A small helical binder has to bury enough nonpolar surface to hold its partner while satisfying the polar groups it takes away from water. The site on this tetratricopeptide repeat protein poses both demands, since its helices mix aromatic and aliphatic side chains with amides, hydroxyls and charges.

The target sequence is: MNKICFLLICLFSANQAMSQTNPFLSQQPPQVNGAVNIVTSNLEENSGDAYFADAEKKERHGDLNDAITLFGKAAFEYNSSKKFSQYGSALLRLANAHYLMAHYAEAEQVTLNVALKNYAKIGSKTGQMESYSQLGKIYLAADKLTQSLWFYTQQGILAKQVGDNNAYIDSILGMAQVKTKKKEYTLALKDLNRAELLAKSSNMARFKNQIREAKAQIPAKAMAKKQLVKQ

The starting binder, 83 residues forming three helices, is: MSISEEEVIELLDEKSEEFFKLVEATLKTNGFIDEVIESAKEFFSQLLDEAFEKSDLPDSTKASIRKIFKALFDEFIKELKKQ

Predicted structure:
């Protein structure tokens, strides 16, 4: 018993160091080759906004590799200029582009090890909740269901503390998706019905379609069983 | 299809390591919020239950393993607060 407990404590300390590596952060600043390129190509004050706007254009056109590069350059410029709110925004967009390309390890590293830490440092609760939501999506797509559920739970805790009903309902919908994938249909339906009640009482019609689509992912047999027990 | 006691402990060692990293990242980023710590206790209890579902261990053995891993979690939180 004691030997196993000691080994776990030591292993967790070593694994902390290994999980902190972010190859995209190390890659992005050097790849810009920034001092030469930024100085020669940018007579304006800060090219962060220009890179961000170009990245958004590439993102809309589905050119996700270009969007990754440009959001990375925007993030580098924002961080260099100490525009930490815009830095966080560029990081989350960078991570989302990786997520859409199924680059889940890269998306995780940017979101967990850079964006979330940045938002905590500057005290942005909105940015922290957005980071938690992004991590929930990343881990769900990577089939890491415990991690996904953990971060959606943390989103919900923070959303309740700051009174953000939109973020709270979003967290419940995320948790329901995890439970559906775990085939915990009773628990998923409980979450979806709760989200529906909250959305109606808050006059948030935008969740209506998302809730309907989530309920449609539950097998008809499980839905019929719930109807029989509704009394 | 049932896994042994030793396989349960090895599985729990692996799952605890993964989970404690998530808890540490959250607490170091957001501070030691009681509601976050309580949610971590609930999640860890679920991890134990999931591992036990793969076994036919007696209830007394499950209780002993649960006691050990809950003590490990409590020590993890205690040591983390010292940092």
């Amino acid at each position: 018993m004691n030997k196993i407990c000691f080994l776990l404590i030591c292993l967790f300390s070593a694994n902390q160091a290994m999980s902190q590596t972010n190859p995209f952060l190390s890659q992005q600043p050097p790849q810009v080759n920034g001092a030469v390129n930024i100085v020669t190509s940018n007579l304006e004050e800060n090219s962060g906004d220009a890179y961000f706007a170009d990245a958004e254009k590439k993102e809309r056109h589905g050119d996700l590799n270009d969007a990754i590069t440009l959001f990375g350059k925007a993030a580098f410029e924002y961080n260099s200029s100490k525009k930490f709110s815009q830095y966080g925004s560029a990081l989350l967009r960078l991570a989302n582009a990786h997520y859409l390309m199924a680059h889940y390890a890269e998306a995780e590293q940017v979101t967990l090890n850079v964006a979330l830490k940045n938002y905590a440092k500057i005290g942005s609760k909105t940015g922290q909740m957005e980071s938690y939501s992004q991590l929930g999506k990343i881990y769900l797509a990577a089939d890491k269901l415990t991690q996904s559920l953990w971060f959606y739970t943390q989103q919900g805790i923070l959303a309740k503390q700051v009174g953000d009903n939109n973020a709270y309902i979003d967290s419940i919908l995320g948790m329901a998706q995890v439970k559906t994938k775990k085939k915990e249909y009773t628990l998923a339906l409980k979450d979806l019905n709760r989200a529906e009640l909250l959305a109606k009482s808050s006059n948030m019609a935008r969740f209506k379609n998302q809730i309907r689509e989530a309920k449609a992912q539950i097998p008809a047999k499980a839905m019929a069983k719930k109807q029989l027990v509704k009394q | 299809m049932s896994i042994s006691e030793e396989e349960v402990i090895e599985l729990l060692d692996e799952k605890s390591e993964e989970f404690f990293k998530l808890v540490e990242a959250t607490l170091k980023t957001n501070g030691f919020i009681d509601e976050v710590i309580e949610s971590a206790k609930e999640f860890f209890s679920q991890l134990l239950d999931e591992a036990f579902e793969k076994s036919d261990l007696p209830d007394s053995t499950k209780a002993s393993i649960r006691k050990i891993f809950k003590a490990l979690f409590d020590e993890f939180i205690k040591e983390l607060k010292k940092q």

All structures and binding changes here are computational predictions, not observations.

At the outset, binder residues F19, L22, V23 and T26 of helix 1 and V36, A40 and F43 of helix 2 gather around target W150. Binder T26, N30 and S39 hydrogen-bond to target W150, Y132 and Q154, respectively, and binder E50 forms a salt bridge with target K182. Each candidate is compared with the parent sequence, the best design so far, and its swaps are kept only if it ranks higher.

Introduced into the parent sequence, E17M and V36F are predicted to impair binding severely. Binder position 17, in helix 1, has no steady target contact before or after. In helix 2, V36 rests on target W150, whereas the phenylalanine meets target Q154 and I157. The binder shifts and its L22 also leaves W150, suggesting that the ring is too large for the valine's place.

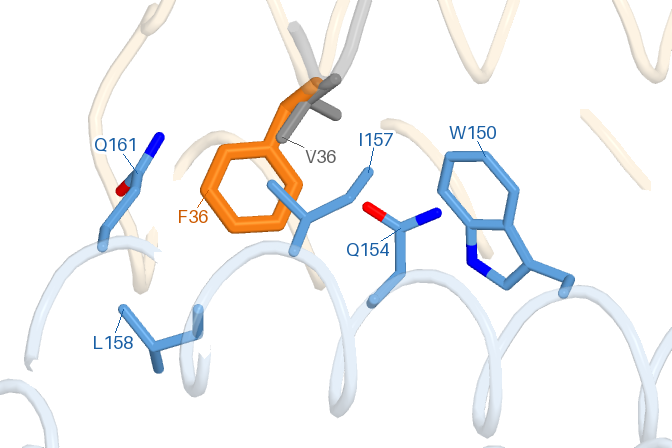
Binder swap V36F, with the old side chain gray, the new one orange, and target residues including W150, Q154 and I157 blue. These views use one predicted model apiece and draw its polar contacts as dashes; the text goes by what most predictions agree on, which may be fewer bonds.

The K21Q and E24I candidate is predicted to bind worse than the parent sequence. Neither helix 1 position touches the target steadily in either form, so the contacts do not explain the decline.

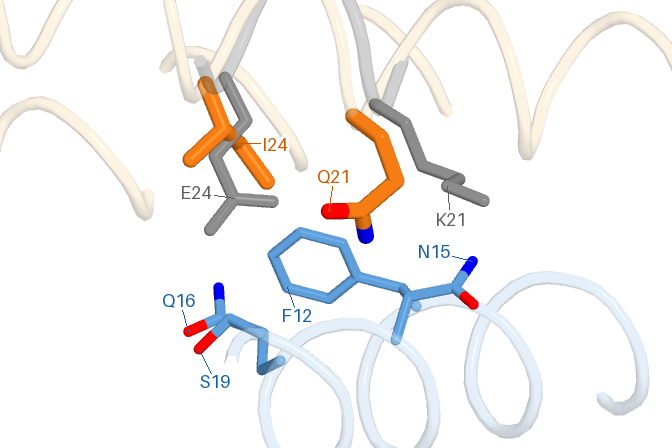
Binder swaps E24I and K21Q, with target F12, N15, Q16 and S19.

For K21P with V36L, the prediction is greatly weakened binding. Binder position 21 still makes no steady contact, but proline lacks a backbone amide hydrogen and may disrupt helix 1. Binder residue 36 trades target W150 for I157, and the shifted pose brings binder L47 onto target T146. Both larger replacements for V36 thus leave the tryptophan, although neither is tested alone.

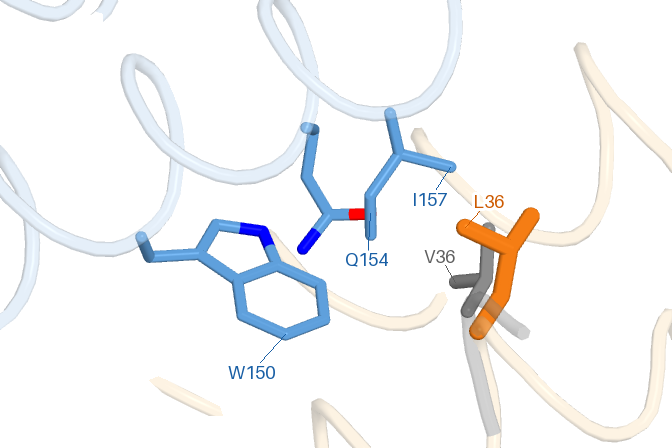
Binder swap V36L, with target W150, Q154 and I157.

The pair I9Q and E50D is expected to bind more loosely than the parent sequence. The new glutamine in helix 1 gains contact with target K3, while the shorter aspartate in helix 2 loses the salt bridge to target K182. As the binder moves, its N30 settles against target Y132 and its E35 pairs with target K160, but its L22 leaves target W150. Added contacts need not mean a better design.

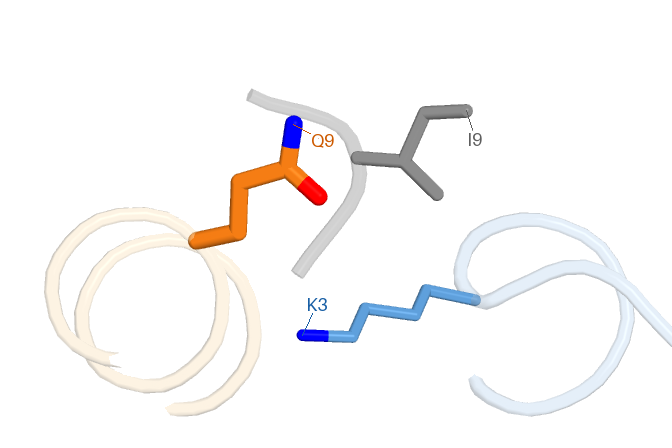
Binder swap I9Q, with target K3 and the old binder laid onto the new pose.

The T29L and A51V candidate loses predicted affinity. In helix 1, leucine extends the threonine's contact with target L116 to K117 and A120, while binder position 51 in helix 2 stays out of steady contact. The pose shifts, again separating binder L22 from target W150. Either swap could be responsible.

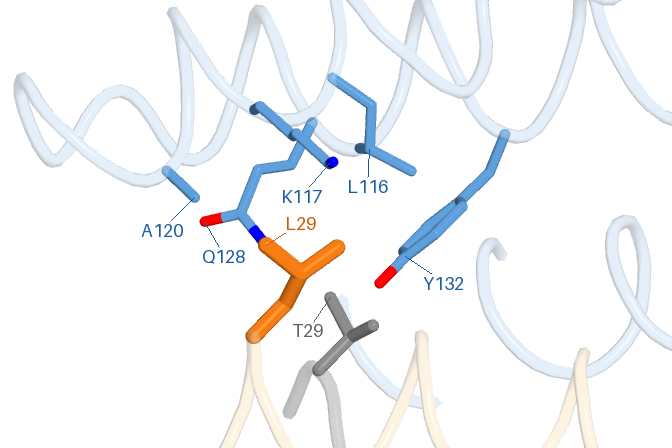
Binder swap T29L, with target L116, K117, A120 and Y132.

In this model, F20W and K28L appear to leave the binder no better or worse at binding. Neither helix 1 position engages the target steadily, before or after. Here too the pose moves and binder L22 parts from target W150, so losing that contact cannot by itself account for the earlier declines.

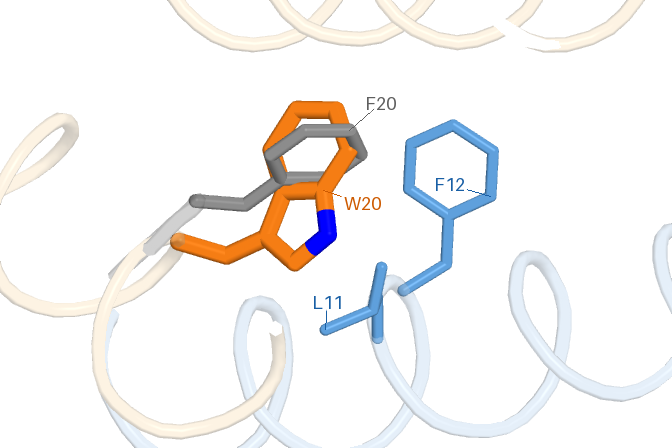
Binder swap F20W, with target L11 and F12.

Swapped into the parent sequence, E50D and I68E boost predicted binding. The aspartate again gives up the salt bridge to target K182. In helix 3, where the isoleucine has no steady contact, the glutamate grazes target I4, and a shift in pose brings binder L72 against I4 too. Since E50D also appears in a weaker candidate, I68E is a plausible source of the gain, though it is not isolated. Both swaps are carried forward.

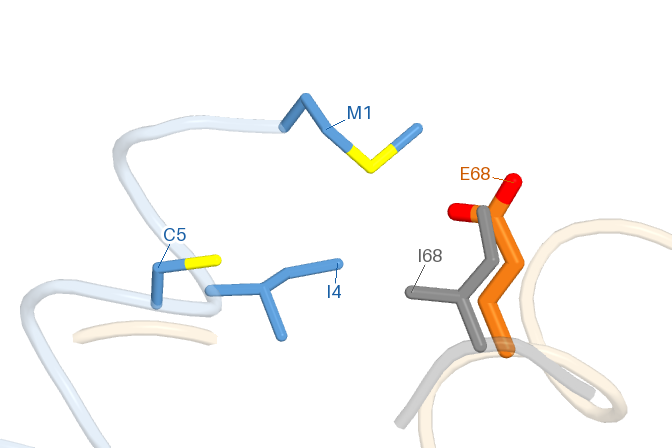
Binder swap I68E, with target M1, I4 and C5.

Set against this new parent sequence, F20R with E24Y is judged worse in computed binding. In the parent's helix 1, F20 now lies against target L11, and E24 brushes target L11 and N15. Neither replacement keeps these contacts, and binder L72 slips off target I4 as the pose changes. A charged arginine is probably a poor substitute for a ring beside leucine, though the tyrosine may contribute.

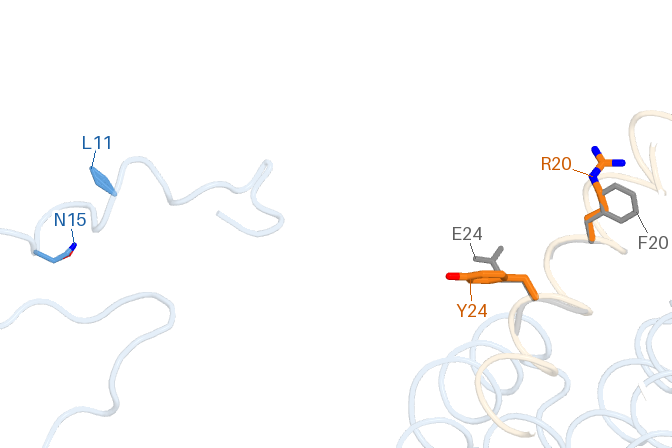
Binder swaps F20R and E24Y, with target L11 and N15.

For L72I with E75L, predicted binding is essentially unchanged. In helix 3, residue 72 keeps target I4 but exchanges L8 for L7, while the new leucine at 75 covers L8, which the glutamate only skims. Binder I9 also meets target K3. This nonpolar patch seems to accept different arrangements of aliphatic side chains, and the parent sequence stands.

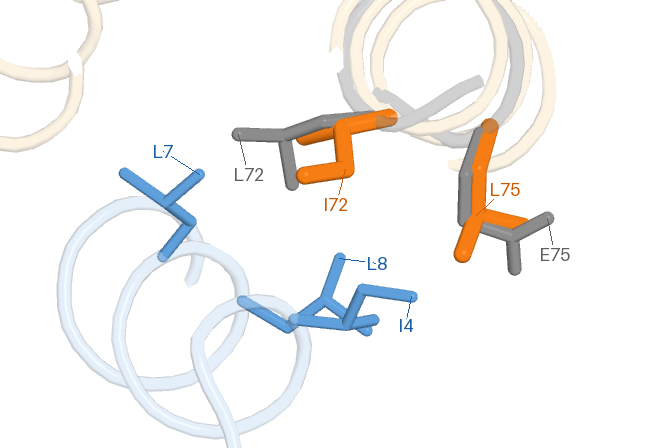
Binder swaps L72I and E75L, with target I4, L7 and L8.

The pair E10Y and T26W is expected to bind far more loosely, and the candidate cannot be placed reliably on the target. In the parent's helix 1, E10 hardly reaches target K3, but T26 fits against target W150 and Q154 and hydrogen-bonds to W150. A tryptophan there removes the hydroxyl and adds much bulk, making it the likelier cause.

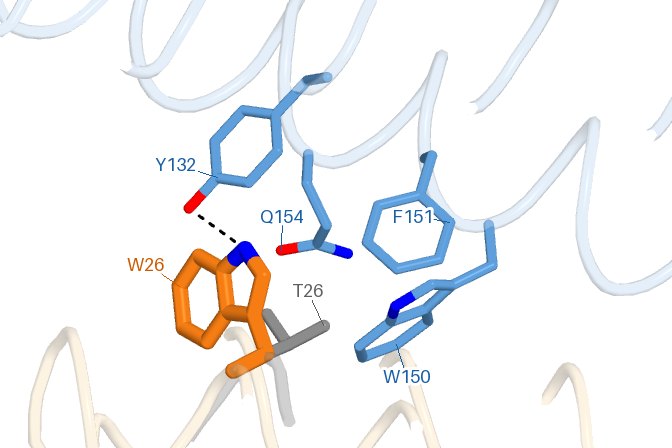
Binder swap T26W, with target Y132, W150, F151 and Q154.

The L22E and E35L candidate loses a great deal of predicted affinity, and its position on the target is uncertain. In the parent, L22 of helix 1 nestles among target Q147, W150 and F151, while E35 of helix 2 leans on target I157. Burying a carboxylate beside aromatic rings is probably costly, although the effect of E35L cannot be separated.

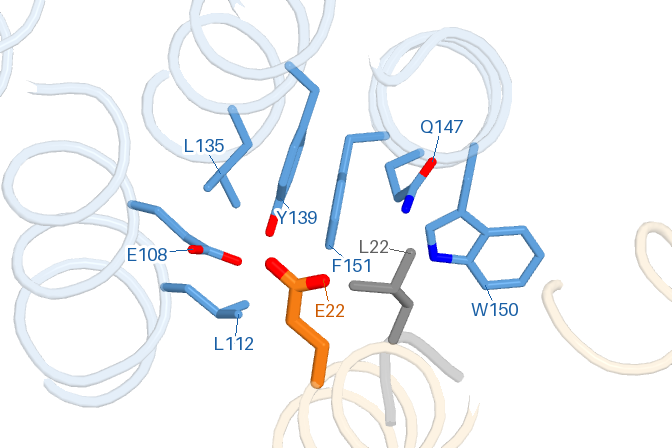
Binder swap L22E, laid onto the earlier design's pose, with target Y139, Q147, W150 and F151.

In this model, D13N and L22V appear to make the binder better at binding. In helix 1, the aspartate's faint contact with target K3 and L7 gives way to asparagine packing against K3. The valine retains target Q147, W150 and F151 and adds Y139, while binder A25 reaches target L112. A smaller side chain that remains nonpolar may let the helix sit closer. Both swaps join the parent sequence and share the credit.

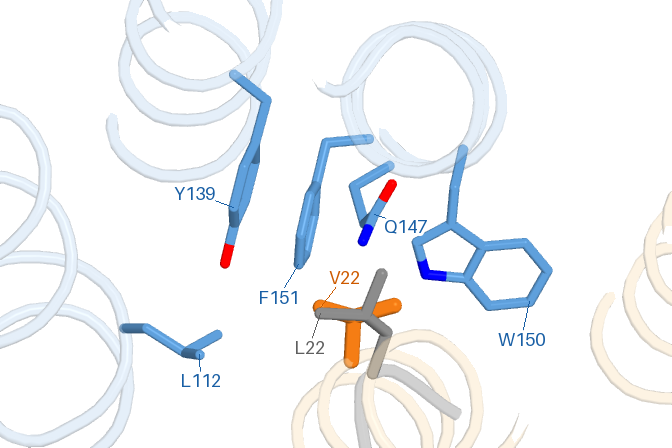
Binder swap L22V, with target L112, Y139, Q147, W150 and F151.

Placed in that parent sequence, F43Y and E68K sharply impair predicted binding, leaving no trustworthy pose. Beforehand, F43 in helix 2 covers target L149, W150 and T153, and E68 in helix 3 rests on target I4. The tyrosine may bury a hydroxyl without a partner, or the reversed charge may be unwelcome near target K3.

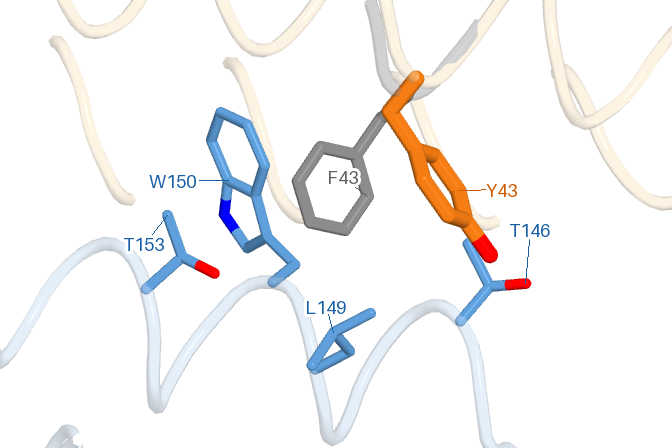
Binder swap F43Y, laid onto the earlier design's pose, with target T146, L149, W150 and T153.

The E17T and F69L candidate is judged a worse binder in the calculation. Residue 17 in helix 1 moves from target L7 to L11, and residue 69 in helix 3 stays on target I4. Binder L47 gains target T146, but binder L72 loses I4. Threonine's lower helix propensity or the loss of the aromatic ring might loosen the fit.

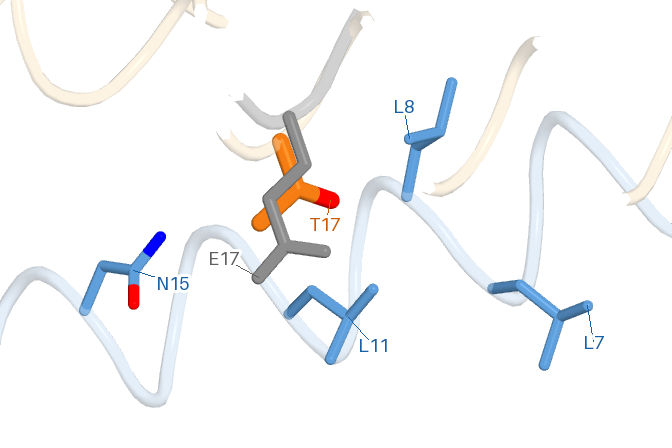
Binder swap E17T, with target L7, L8, L11 and N15.

For N13V with N30K, the prediction is weakened binding. In helix 1, residue 13 moves from target K3 to L7. The lysine lies against target Y132 without the asparagine's hydrogen bond and bonds instead to target Q154, which loses its bond to binder S39. Disturbing this polar network may cost more than is recovered by a new salt bridge from binder D50 to target K182.

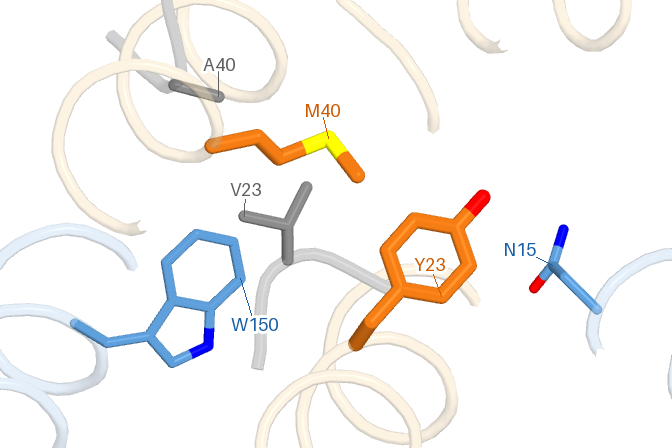
Binder swaps V23Y and A40M, with target N15 and W150.

That candidate is preceded in the series by V23Y with A40M, made from the same parent sequence and expected to bind far more loosely, with no dependable pose. Binder V23 in helix 1 and A40 in helix 2 both touch target W150 in the parent. Each replacement is much larger, so together they probably fill space that the tryptophan needs. Like N13V and N30K, these swaps are discarded.

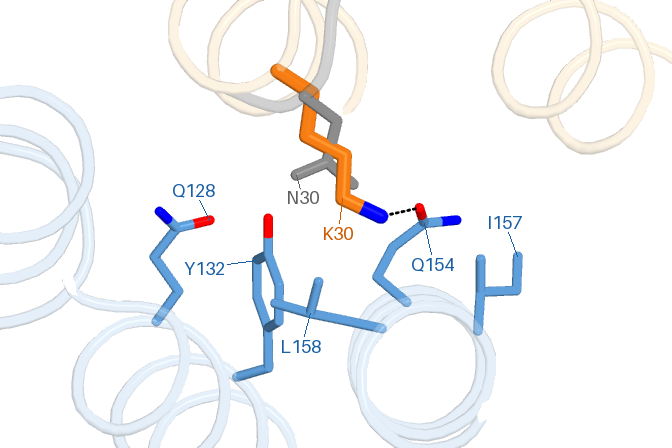
Binder swap N30K, with target Q128, Y132, Q154 and I157.

The T29L and F43V candidate gains predicted affinity. In helix 1, leucine gives up the threonine's hydrogen bond to target Y132 but keeps target L116 and A120 and adds K117. In helix 2, valine holds target L149 while releasing W150 and T153. Binder L47 meets target T146, and binder D50 pairs with target K182 despite approaching the like charge of E184. Binder V22 and A25 lose target Y139 and L112, respectively. Because T29L also occurs in a weaker candidate, any benefit from it may depend on the surrounding sequence. Both swaps are kept.

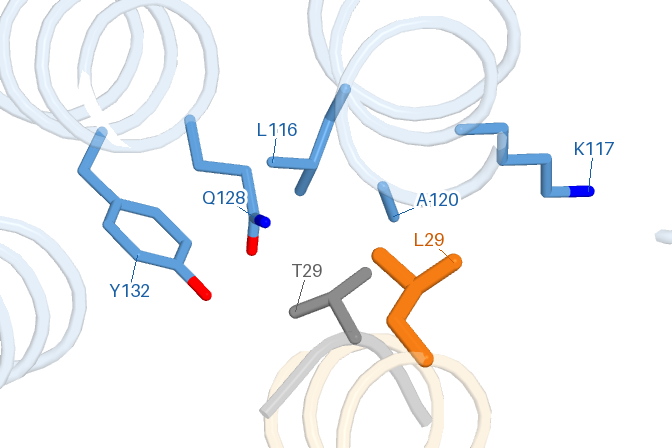
Binder swap T29L, with target L116, K117, A120 and Y132.

In this model, F69W and E79Q appear to leave binding about where it is. In helix 3, position 69 now has no steady target contact with either ring, and the glutamine loses the glutamate's contact with target F12. A new hydrogen bond from binder E18 to target Q147 may compensate. Neither swap is kept.

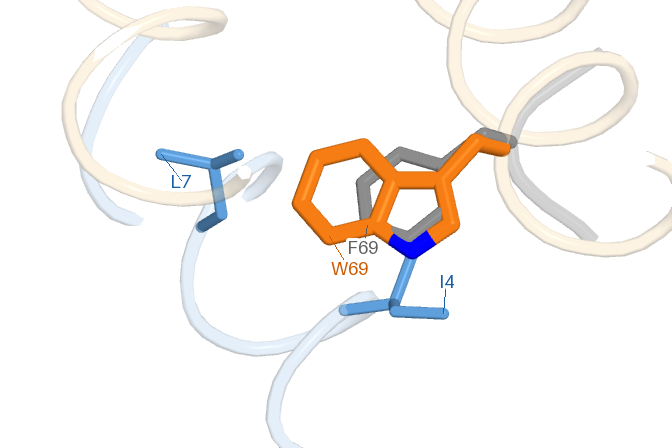
Binder swap F69W, with target I4 and L7.

The best design overall carries D13N, L22V, T29L, F43V, E50D and I68E. It has a confidently modelled interface and is predicted to bind far better than the starting binder.

Its sequence is: MSISEEEVIELLNEKSEEFFKVVEATLKLNGFIDEVIESAKEVFSQLLDDAFEKSDLPDSTKASIRKEFKALFDEFIKELKKQ

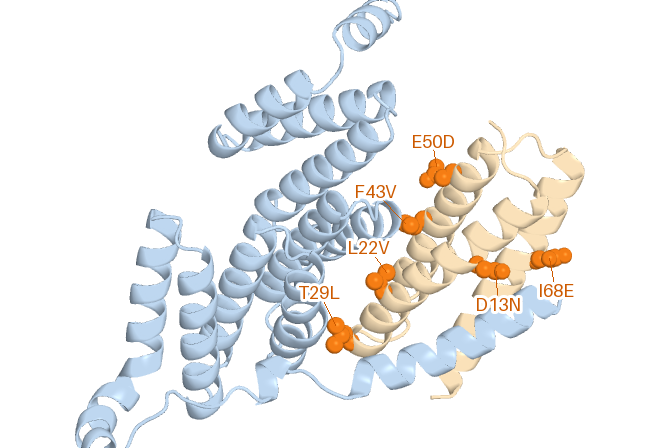
The whole final complex, with the target pale blue, the binder pale orange, and side chains that differ from the start as orange spheres.

The predictions favor a close-fitting, largely nonpolar cradle for target W150, built from binder F19, V22, V23, T26, V36 and A40. Compact side chains suit positions 22, 23, 36 and 40, and position 26 appears to need a small hydrogen-bonding residue. Around this core, the favored binder uses short polar side chains, N30 and S39, to bond to target Y132 and Q154, and aliphatic ones, L29, V43 and L47, to cover target L116, L149 and T146. A second patch, target I4, L7, L8, L11 and F12, takes binder F20 and L72 with glutamates alongside, including E68. Binder E6 and D50 pair with target K3 and K182, although the K182 bridge does not consistently track improvement.

Because the swaps come in pairs, the cautions remain inferences. The predictions argue against added bulk around target W150, a charge at binder position 22, tyrosine at 43, lysine at 30, arginine at 20 and proline within helix 1.